The binder covers the surface around the redox-active cysteine pair of a bacterial thioredoxin, a patch made mostly of loops, with an exposed tryptophan and several acidic side chains.

Target sequence: MSNAIKVTKSTFENEVLTQAQLTIVKFGAEWCGPCKKLDPIIDEIVKDNGDVKVCYVDIDHDGELAAEYGILSVPSTLFFKQGKVMSSIIGLVPKAKLQTAIDQYK

Starting binder, a nanobody (VHH): QVQLVESGGGLVQAGGSLRLSCAASGSTSSIYAMGWYRQAPGKQRDFLAVITRDGSTNYADSVKGRFTISRDNAKNTAYLQMNSLKVEDTAVYYCAAYVGEDYYEAYWGQGTQVTVSS

Structure prediction before any mutation:
């Protein structure tokens, strides 16, 4: 969250959908403990993968956006490429699982 | 699985108060947080308040000071005390329960109508 770009419904197209590069979008909430534990892992991903964009959506303030992408759980991490969802990961996961998905879709 | 039933909605005059209840049933021991949201016609669903199992709360700025969330863990029920109601508080009010450990799944109630008249 601290190094991820916070996006809203109004900025989502520009920050995510128009991006050609692999863009990771984490859906979470301020009260969500596992979401907070995922933040330092995402920070390492950003540091280690300079060619990957990372964004964050707050499901409490952008519930319509979460519904559009079928987000039923938090945290949920969606992998976008060229405006399309390539895959998703539910929950708190180790860095290696995120890195494997990055390597597959980079 | 968790089922949620909201109650306590209705018609109220501006400046008045209402107390909403959300009774949870099913696998309730896994509920980590309960929250209240609202949706006016043609608008997206707005966050209002959330309370965690340990009693920590968070509120949207628009209702802070007027609305209070609480929960009774023995009854698996969350409450929203709404004071100083305004016409713009008119909406369908939804309860949510967040269930899990390493991630949370959201379960939603059917909603209860609150109408505030001038």

All structures and binding outcomes described here are computational predictions and have not been measured in a laboratory. Residues are numbered sequentially along each chain, not by an antibody scheme.

At the start, binder residues Y32, A33, V50, Y98 and Y104 gather around target W31. In the binder's CDR3 loop, D102, Y104 and A106 form backbone hydrogen bonds with target L92, V74 and L72, respectively. The starting design serves as the current lead until a variant scores above it.

## Trial 1

Q: What happens with V50K in CDR2 and E105N in CDR3?

A: The pair scores far below the current lead, and no reliable binding mode emerges. V50 rests against target W31, whereas E105 only grazes target L72 and S73. A charge in valine's nonpolar niche may be costly, but the mutations are not tested separately.

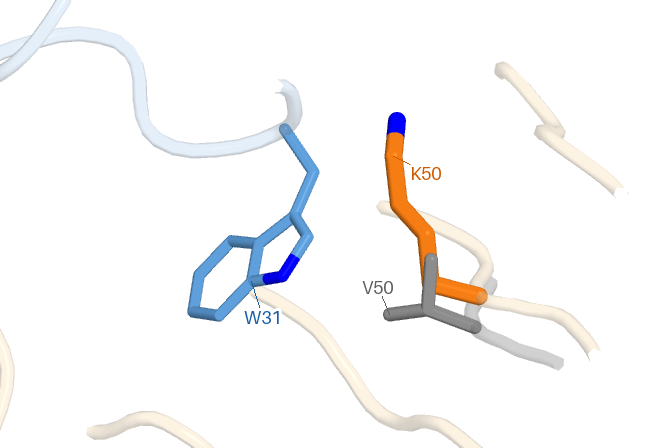
V50K beside target W31, with the old side chain gray, the new one orange and the target blue. In every panel, a dashed line is a polar contact in that particular model; a bond that most other predictions lack is treated as absent in the text.

## Trial 2

Q: How do A33P in CDR1 and Y103R in CDR3 fare?

A: The calculation strongly disfavors them and cannot place the binder with confidence. In the lead, A33 touches target W31, and Y103 lies across target S73, I90 and G91. Proline could distort CDR1, or arginine could suit that uncharged patch poorly.

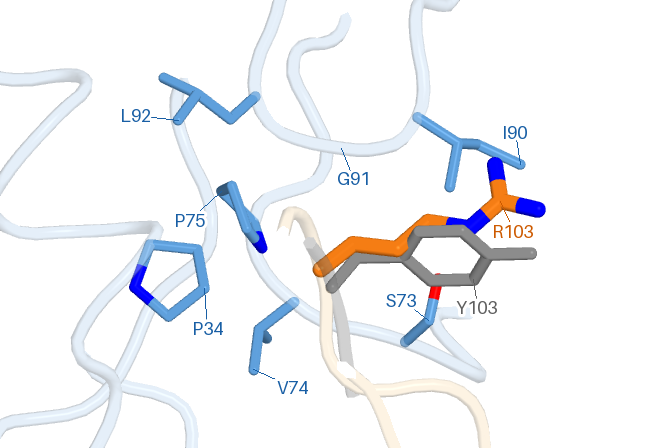
Y103R with target S73, I90 and G91.

## Trial 3

Q: What follows from Y98F and Y104E, both in CDR3?

A: This variant falls far below the lead, its position uncertain. Both tyrosines contact target W31, and Y104 also meets target C32, P34 and V74. Y98F removes only a hydroxyl, so putting a carboxylate in nonpolar surroundings seems the likelier problem.

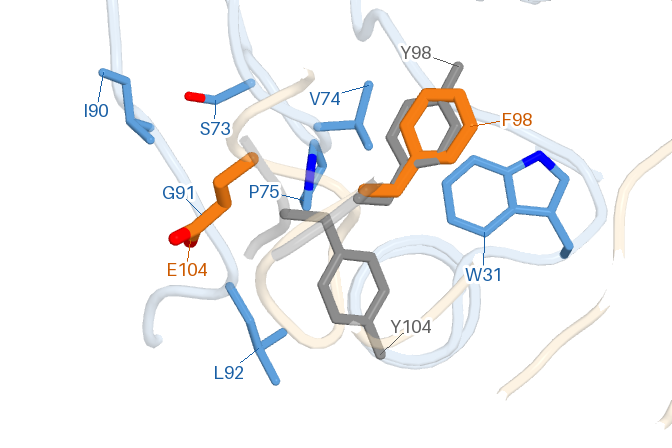
Y98F and Y104E laid onto the lead's pose, with target W31, S73 and V74.

## Trial 4

Q: What if the same positions take Y98I and Y104Q?

A: These are also heavily disfavored, with no dependable pose. Two aromatic rings next to target W31 disappear together. Neither replacement is charged, which suggests that shape matters here.

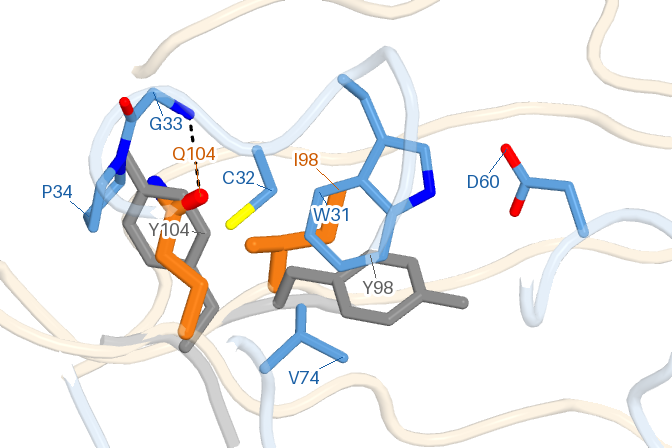
Y98I and Y104Q with target W31, C32, P34 and V74.

## Trial 5

Q: What does N58Y in CDR2 do?

A: It scores above the lead and is carried forward. Asparagine's hydrogen bond to target E30 gives way to a ring lying against both E30 and W31, and binder F47 gains contact with target H61. Broader coverage around the tryptophan plausibly outweighs the lost bond.

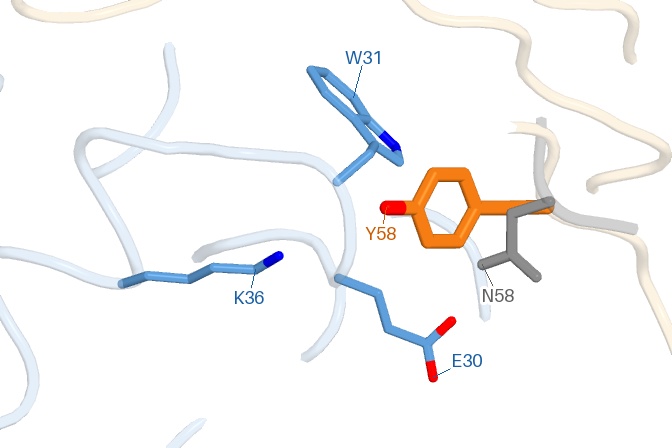
N58Y with target E30, W31 and K36.

## Trial 6

Q: How does Y58F combine with Y98R?

A: The combination scores far below the lead and binds in a different modelled pose. Binder residue 58 leaves target E30 and W31 for A67 and E68, while residue 98 leaves W31 for L72. Arginine is the larger chemical change, though either mutation could contribute.

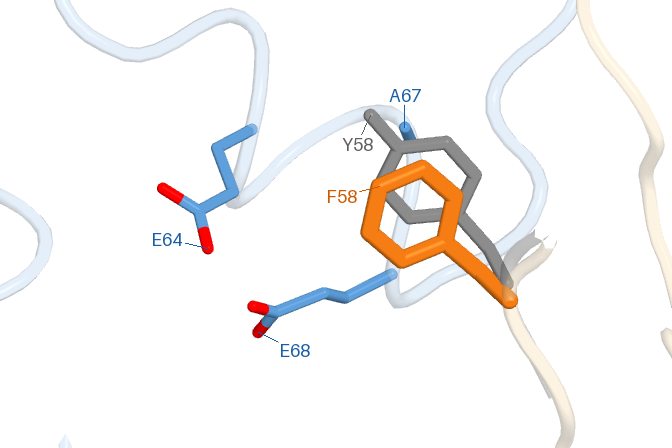
Y58F with target E64, A67 and E68, the old binder laid onto the new pose.

## Trial 7

Q: What comes of Y103H and A106P in CDR3?

A: They are strongly disfavored, and the binder finds no clear placement. Histidine offers less surface to target S73, I90 and G91. Proline restricts the backbone and lacks an amide hydrogen, so it might disturb the pairing of residue 106 with target L72.

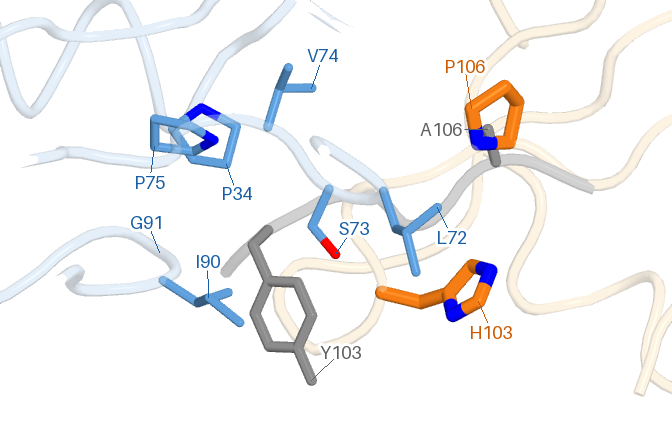
Y103H and A106P laid onto the lead's pose, with target L72, S73 and I90.

## Trial 8

Q: What is the effect of Y32G in CDR1?

A: The calculation favors it, making it the current lead. Tyrosine leans on target W31, while glycine has no steady contact. Binder F47 also loses target H61, Y104 loses its packing against target V74, and A106 loses its hydrogen bond to target L72. These losses do not explain the gain.

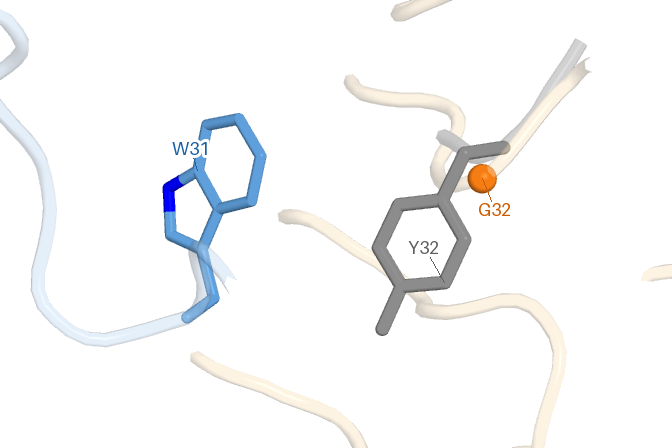
Y32G beside target W31.

## Trial 9

Q: How does Y104I in CDR3 compare?

A: It scores far below the lead and yields no trustworthy pose. Tyrosine spans target W31, C32 and P34 while its backbone bonds to V74. In this version of the loop, a smaller, branched hydrophobic side chain apparently cannot stand in for it.

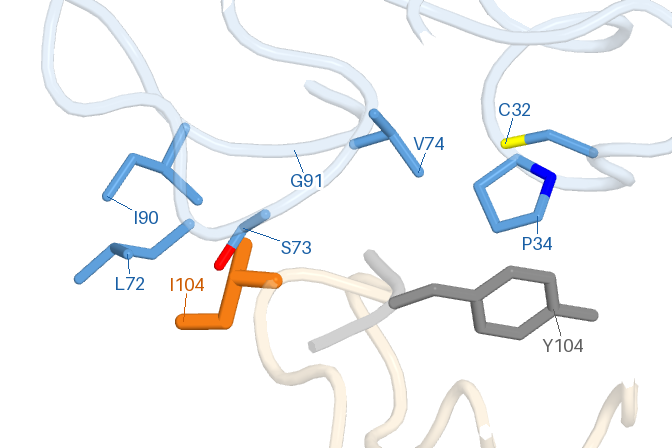
Y104I laid onto the lead's pose, with target C32, P34 and V74.

## Trial 10

Q: What about Y103E, one position earlier?

A: It scores about level with the lead and is not kept. Glutamate retains contact with target S73 and I90 but loses G91, while binder D102 settles against target L92. An aromatic ring appears dispensable at 103.

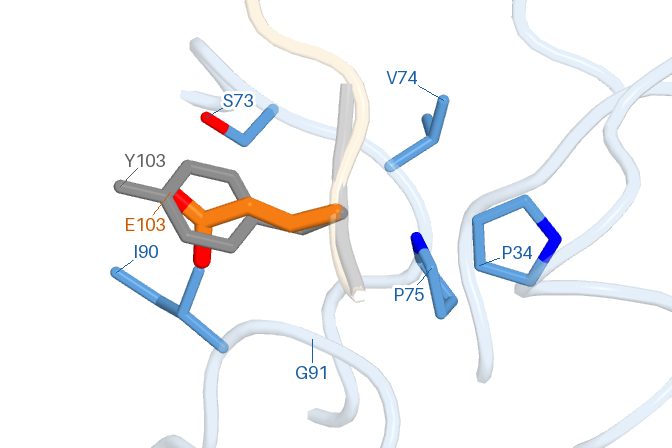
Y103E with target S73, I90 and G91.

## Trial 11

Q: What does E101D in CDR3 bring?

A: The calculation has no real preference, so the lead stays. Either acid only brushes target P34, which may be why shortening it matters little. A new hydrogen bond between binder Q44 and target E64 brings no evident advantage.

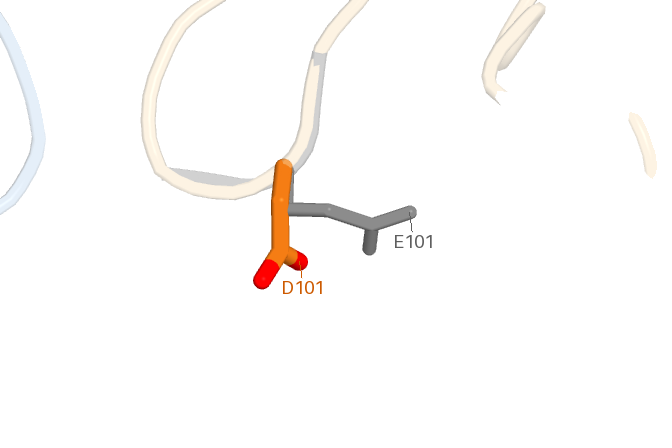
E101D, with no target residue close enough to be drawn.

## Trial 12

Q: How do Y103V and Y104P fare together?

A: They score far below the lead, leaving the complex poorly defined. The rings facing target I90 and W31 are both removed. Proline also lacks the amide hydrogen that residue 104 may need for its backbone bond with target V74.

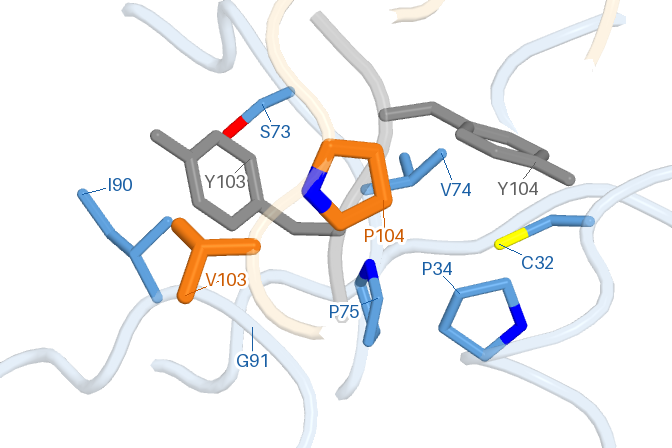
Y103V and Y104P with target C32, P34, V74 and I90.

## Trial 13

Q: What results from Y58W with Y104F?

A: The variant scores below the lead. W58 still meets target E30 and W31, and F104 keeps target W31, C32 and P34 along with the bond to V74. The contacts do not explain the decline or show which mutation causes it.

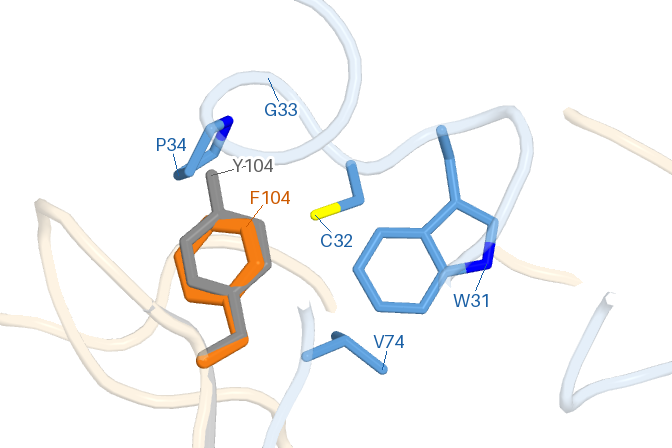
Y104F with target W31, C32, P34 and V74.

## Trial 14

Q: What happens when CDR3 takes D102Y and E105R?

A: The result is roughly a tie, and the lead is unchanged. Y102 keeps the backbone bond to target L92 and adds packing there, while binder Y103 loses target G91. R105, like glutamate, only skims target L72 and S73, which may explain why a charge reversal is tolerated.

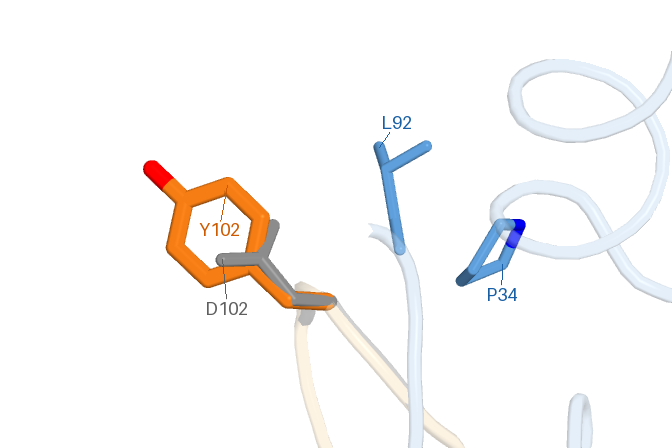
D102Y with target P34 and L92.

## Trial 15

Q: How does Y98V pair with D102F?

A: The pair is strongly disfavored, with no convincing placement. Y98 normally contacts target W31, and D102 bonds to target L92 through its backbone. Since trial 14 tolerates a ring at 102, suspicion falls on the short valine at 98, though it is not isolated.

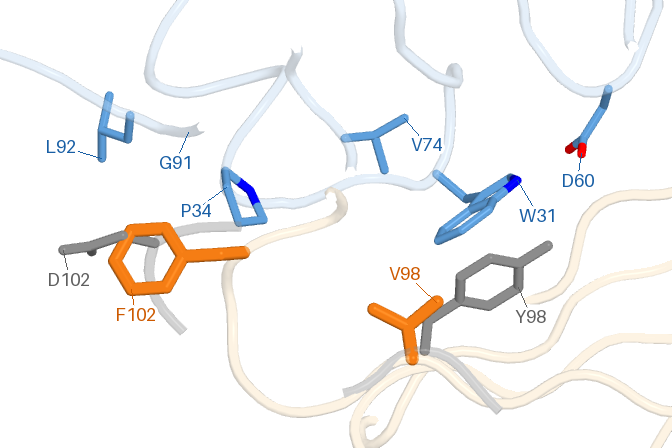
Y98V and D102F laid onto the lead's pose, with target W31 and L92.

## Trial 16

Q: What do Y58N and D102N produce?

A: The variant scores far below the lead, and its pose is unresolved. Y58N removes the ring against target E30 and W31, reversing the mutation favored in trial 5. That probably contributes, but an effect of D102N beside target L92 cannot be excluded.

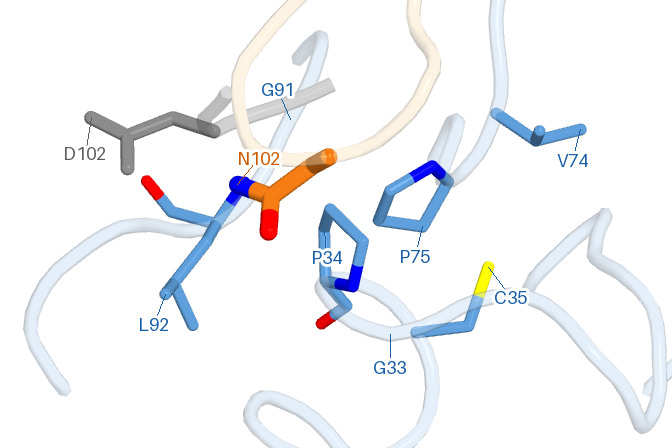
D102N laid onto the lead's pose, with target P34, G91 and L92.

## Trial 17

Q: Where do D102T and Y104H leave the design?

A: They leave it far below the lead, in a shifted pose. T102 keeps the bond to target L92 and adds packing, but H104 gives up target W31, C32, P34 and V74 and scarcely reaches I90 and G91. Binder Y103 moves from target S73 onto W31, C32 and P34, as though that patch prefers a more hydrophobic occupant than histidine. Binder A33 and Y37 also lose their packing against target W31 and D60, respectively.

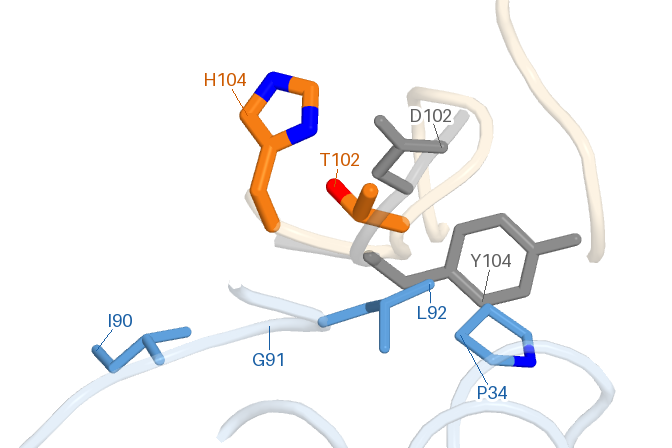
D102T and Y104H with target P34, I90, G91 and L92, the old binder laid onto the new pose.

## Trial 18

Q: What follows from Y103V with Y104I?

A: The pair is favored by the calculation and becomes the current lead. V103 contacts only target I90, while I104 keeps target W31 and P34, trades C32 for packing against V74, and preserves the backbone bond. Binder F47 and D102 gain packing against target H61 and L92, respectively, and A33 loses W31.

Y104I alone is strongly disfavored in trial 9, so its effect depends on its neighbor. Two adjacent beta-branched residues may favor an extended backbone that seats the isoleucine well.

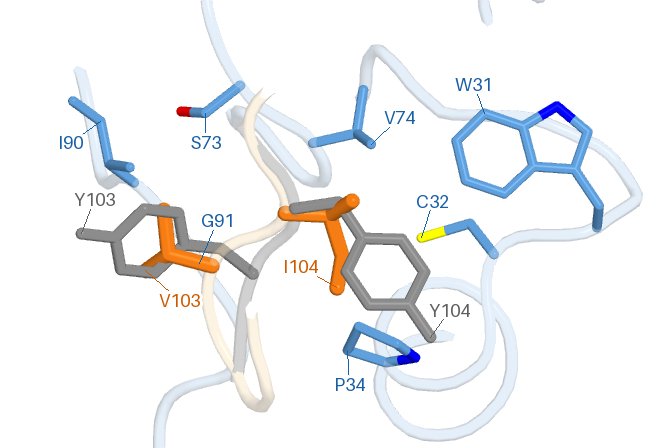
Y103V and Y104I with target W31, P34, V74 and I90.

## Trial 19

Q: What does Y98M in CDR3 do?

A: It scores about the same as the lead and is not adopted. Methionine maintains the contact with target W31, although binder F47 loses target H61. A long, flexible nonpolar side chain seems able to replace the ring.

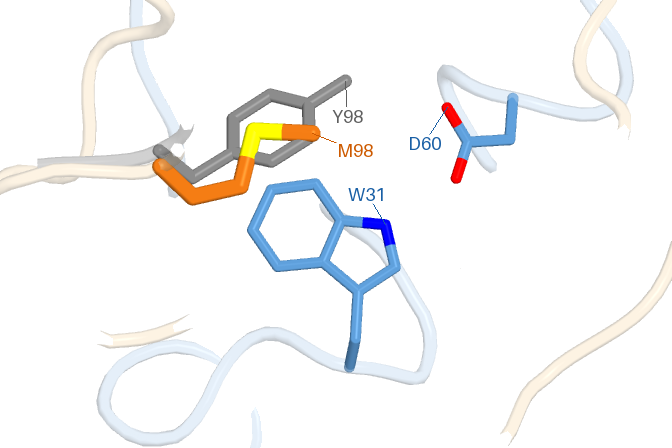
Y98M with target W31 and D60.

## What the target wants

The best design comes from trial 18. It carries Y32G, N58Y, Y103V and Y104I, scores far above the start, and has a confidently predicted interface.

Final sequence: QVQLVESGGGLVQAGGSLRLSCAASGSTSSIGAMGWYRQAPGKQRDFLAVITRDGSTYYADSVKGRFTISRDNAKNTAYLQMNSLKVEDTAVYYCAAYVGEDVIEAYWGQGTQVTVSS

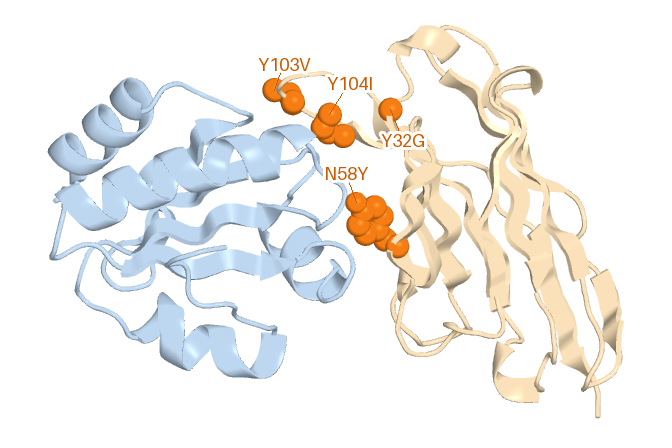
The final complex, with the target pale blue, the binder pale orange and the side chains that differ from the start as orange spheres.

The predictions favor surrounding target W31 with nonpolar surface from binder positions 50, 58, 98 and 104. That means valine at 50, tyrosine at 58, and tyrosine or methionine at 98. Position 104 also covers target P34, and it does best as isoleucine when 103 is a valine resting against target I90. With tyrosine at 103, no variant that replaces Y104 matches its lead. Glycine is favored over tyrosine at 32, for reasons the contacts leave open.

The modelled interface also relies on backbone hydrogen bonds from binder 102 and 104 to target L92 and V74. Framework residues Y37, F47 and Q44 cover target D60, H61 and E64, though alternatives there are untested. Positions 101, 102, 103 and 105 each accept some side-chain variation.

The calculation disfavors variants with glutamate, glutamine, histidine or proline at 104, a positive charge at 50 or 98, a beta-branched residue at 98, or proline at 33 or 106. All of these arrive with a second mutation, so they are cautions more than rules, and neighboring positions are best judged together.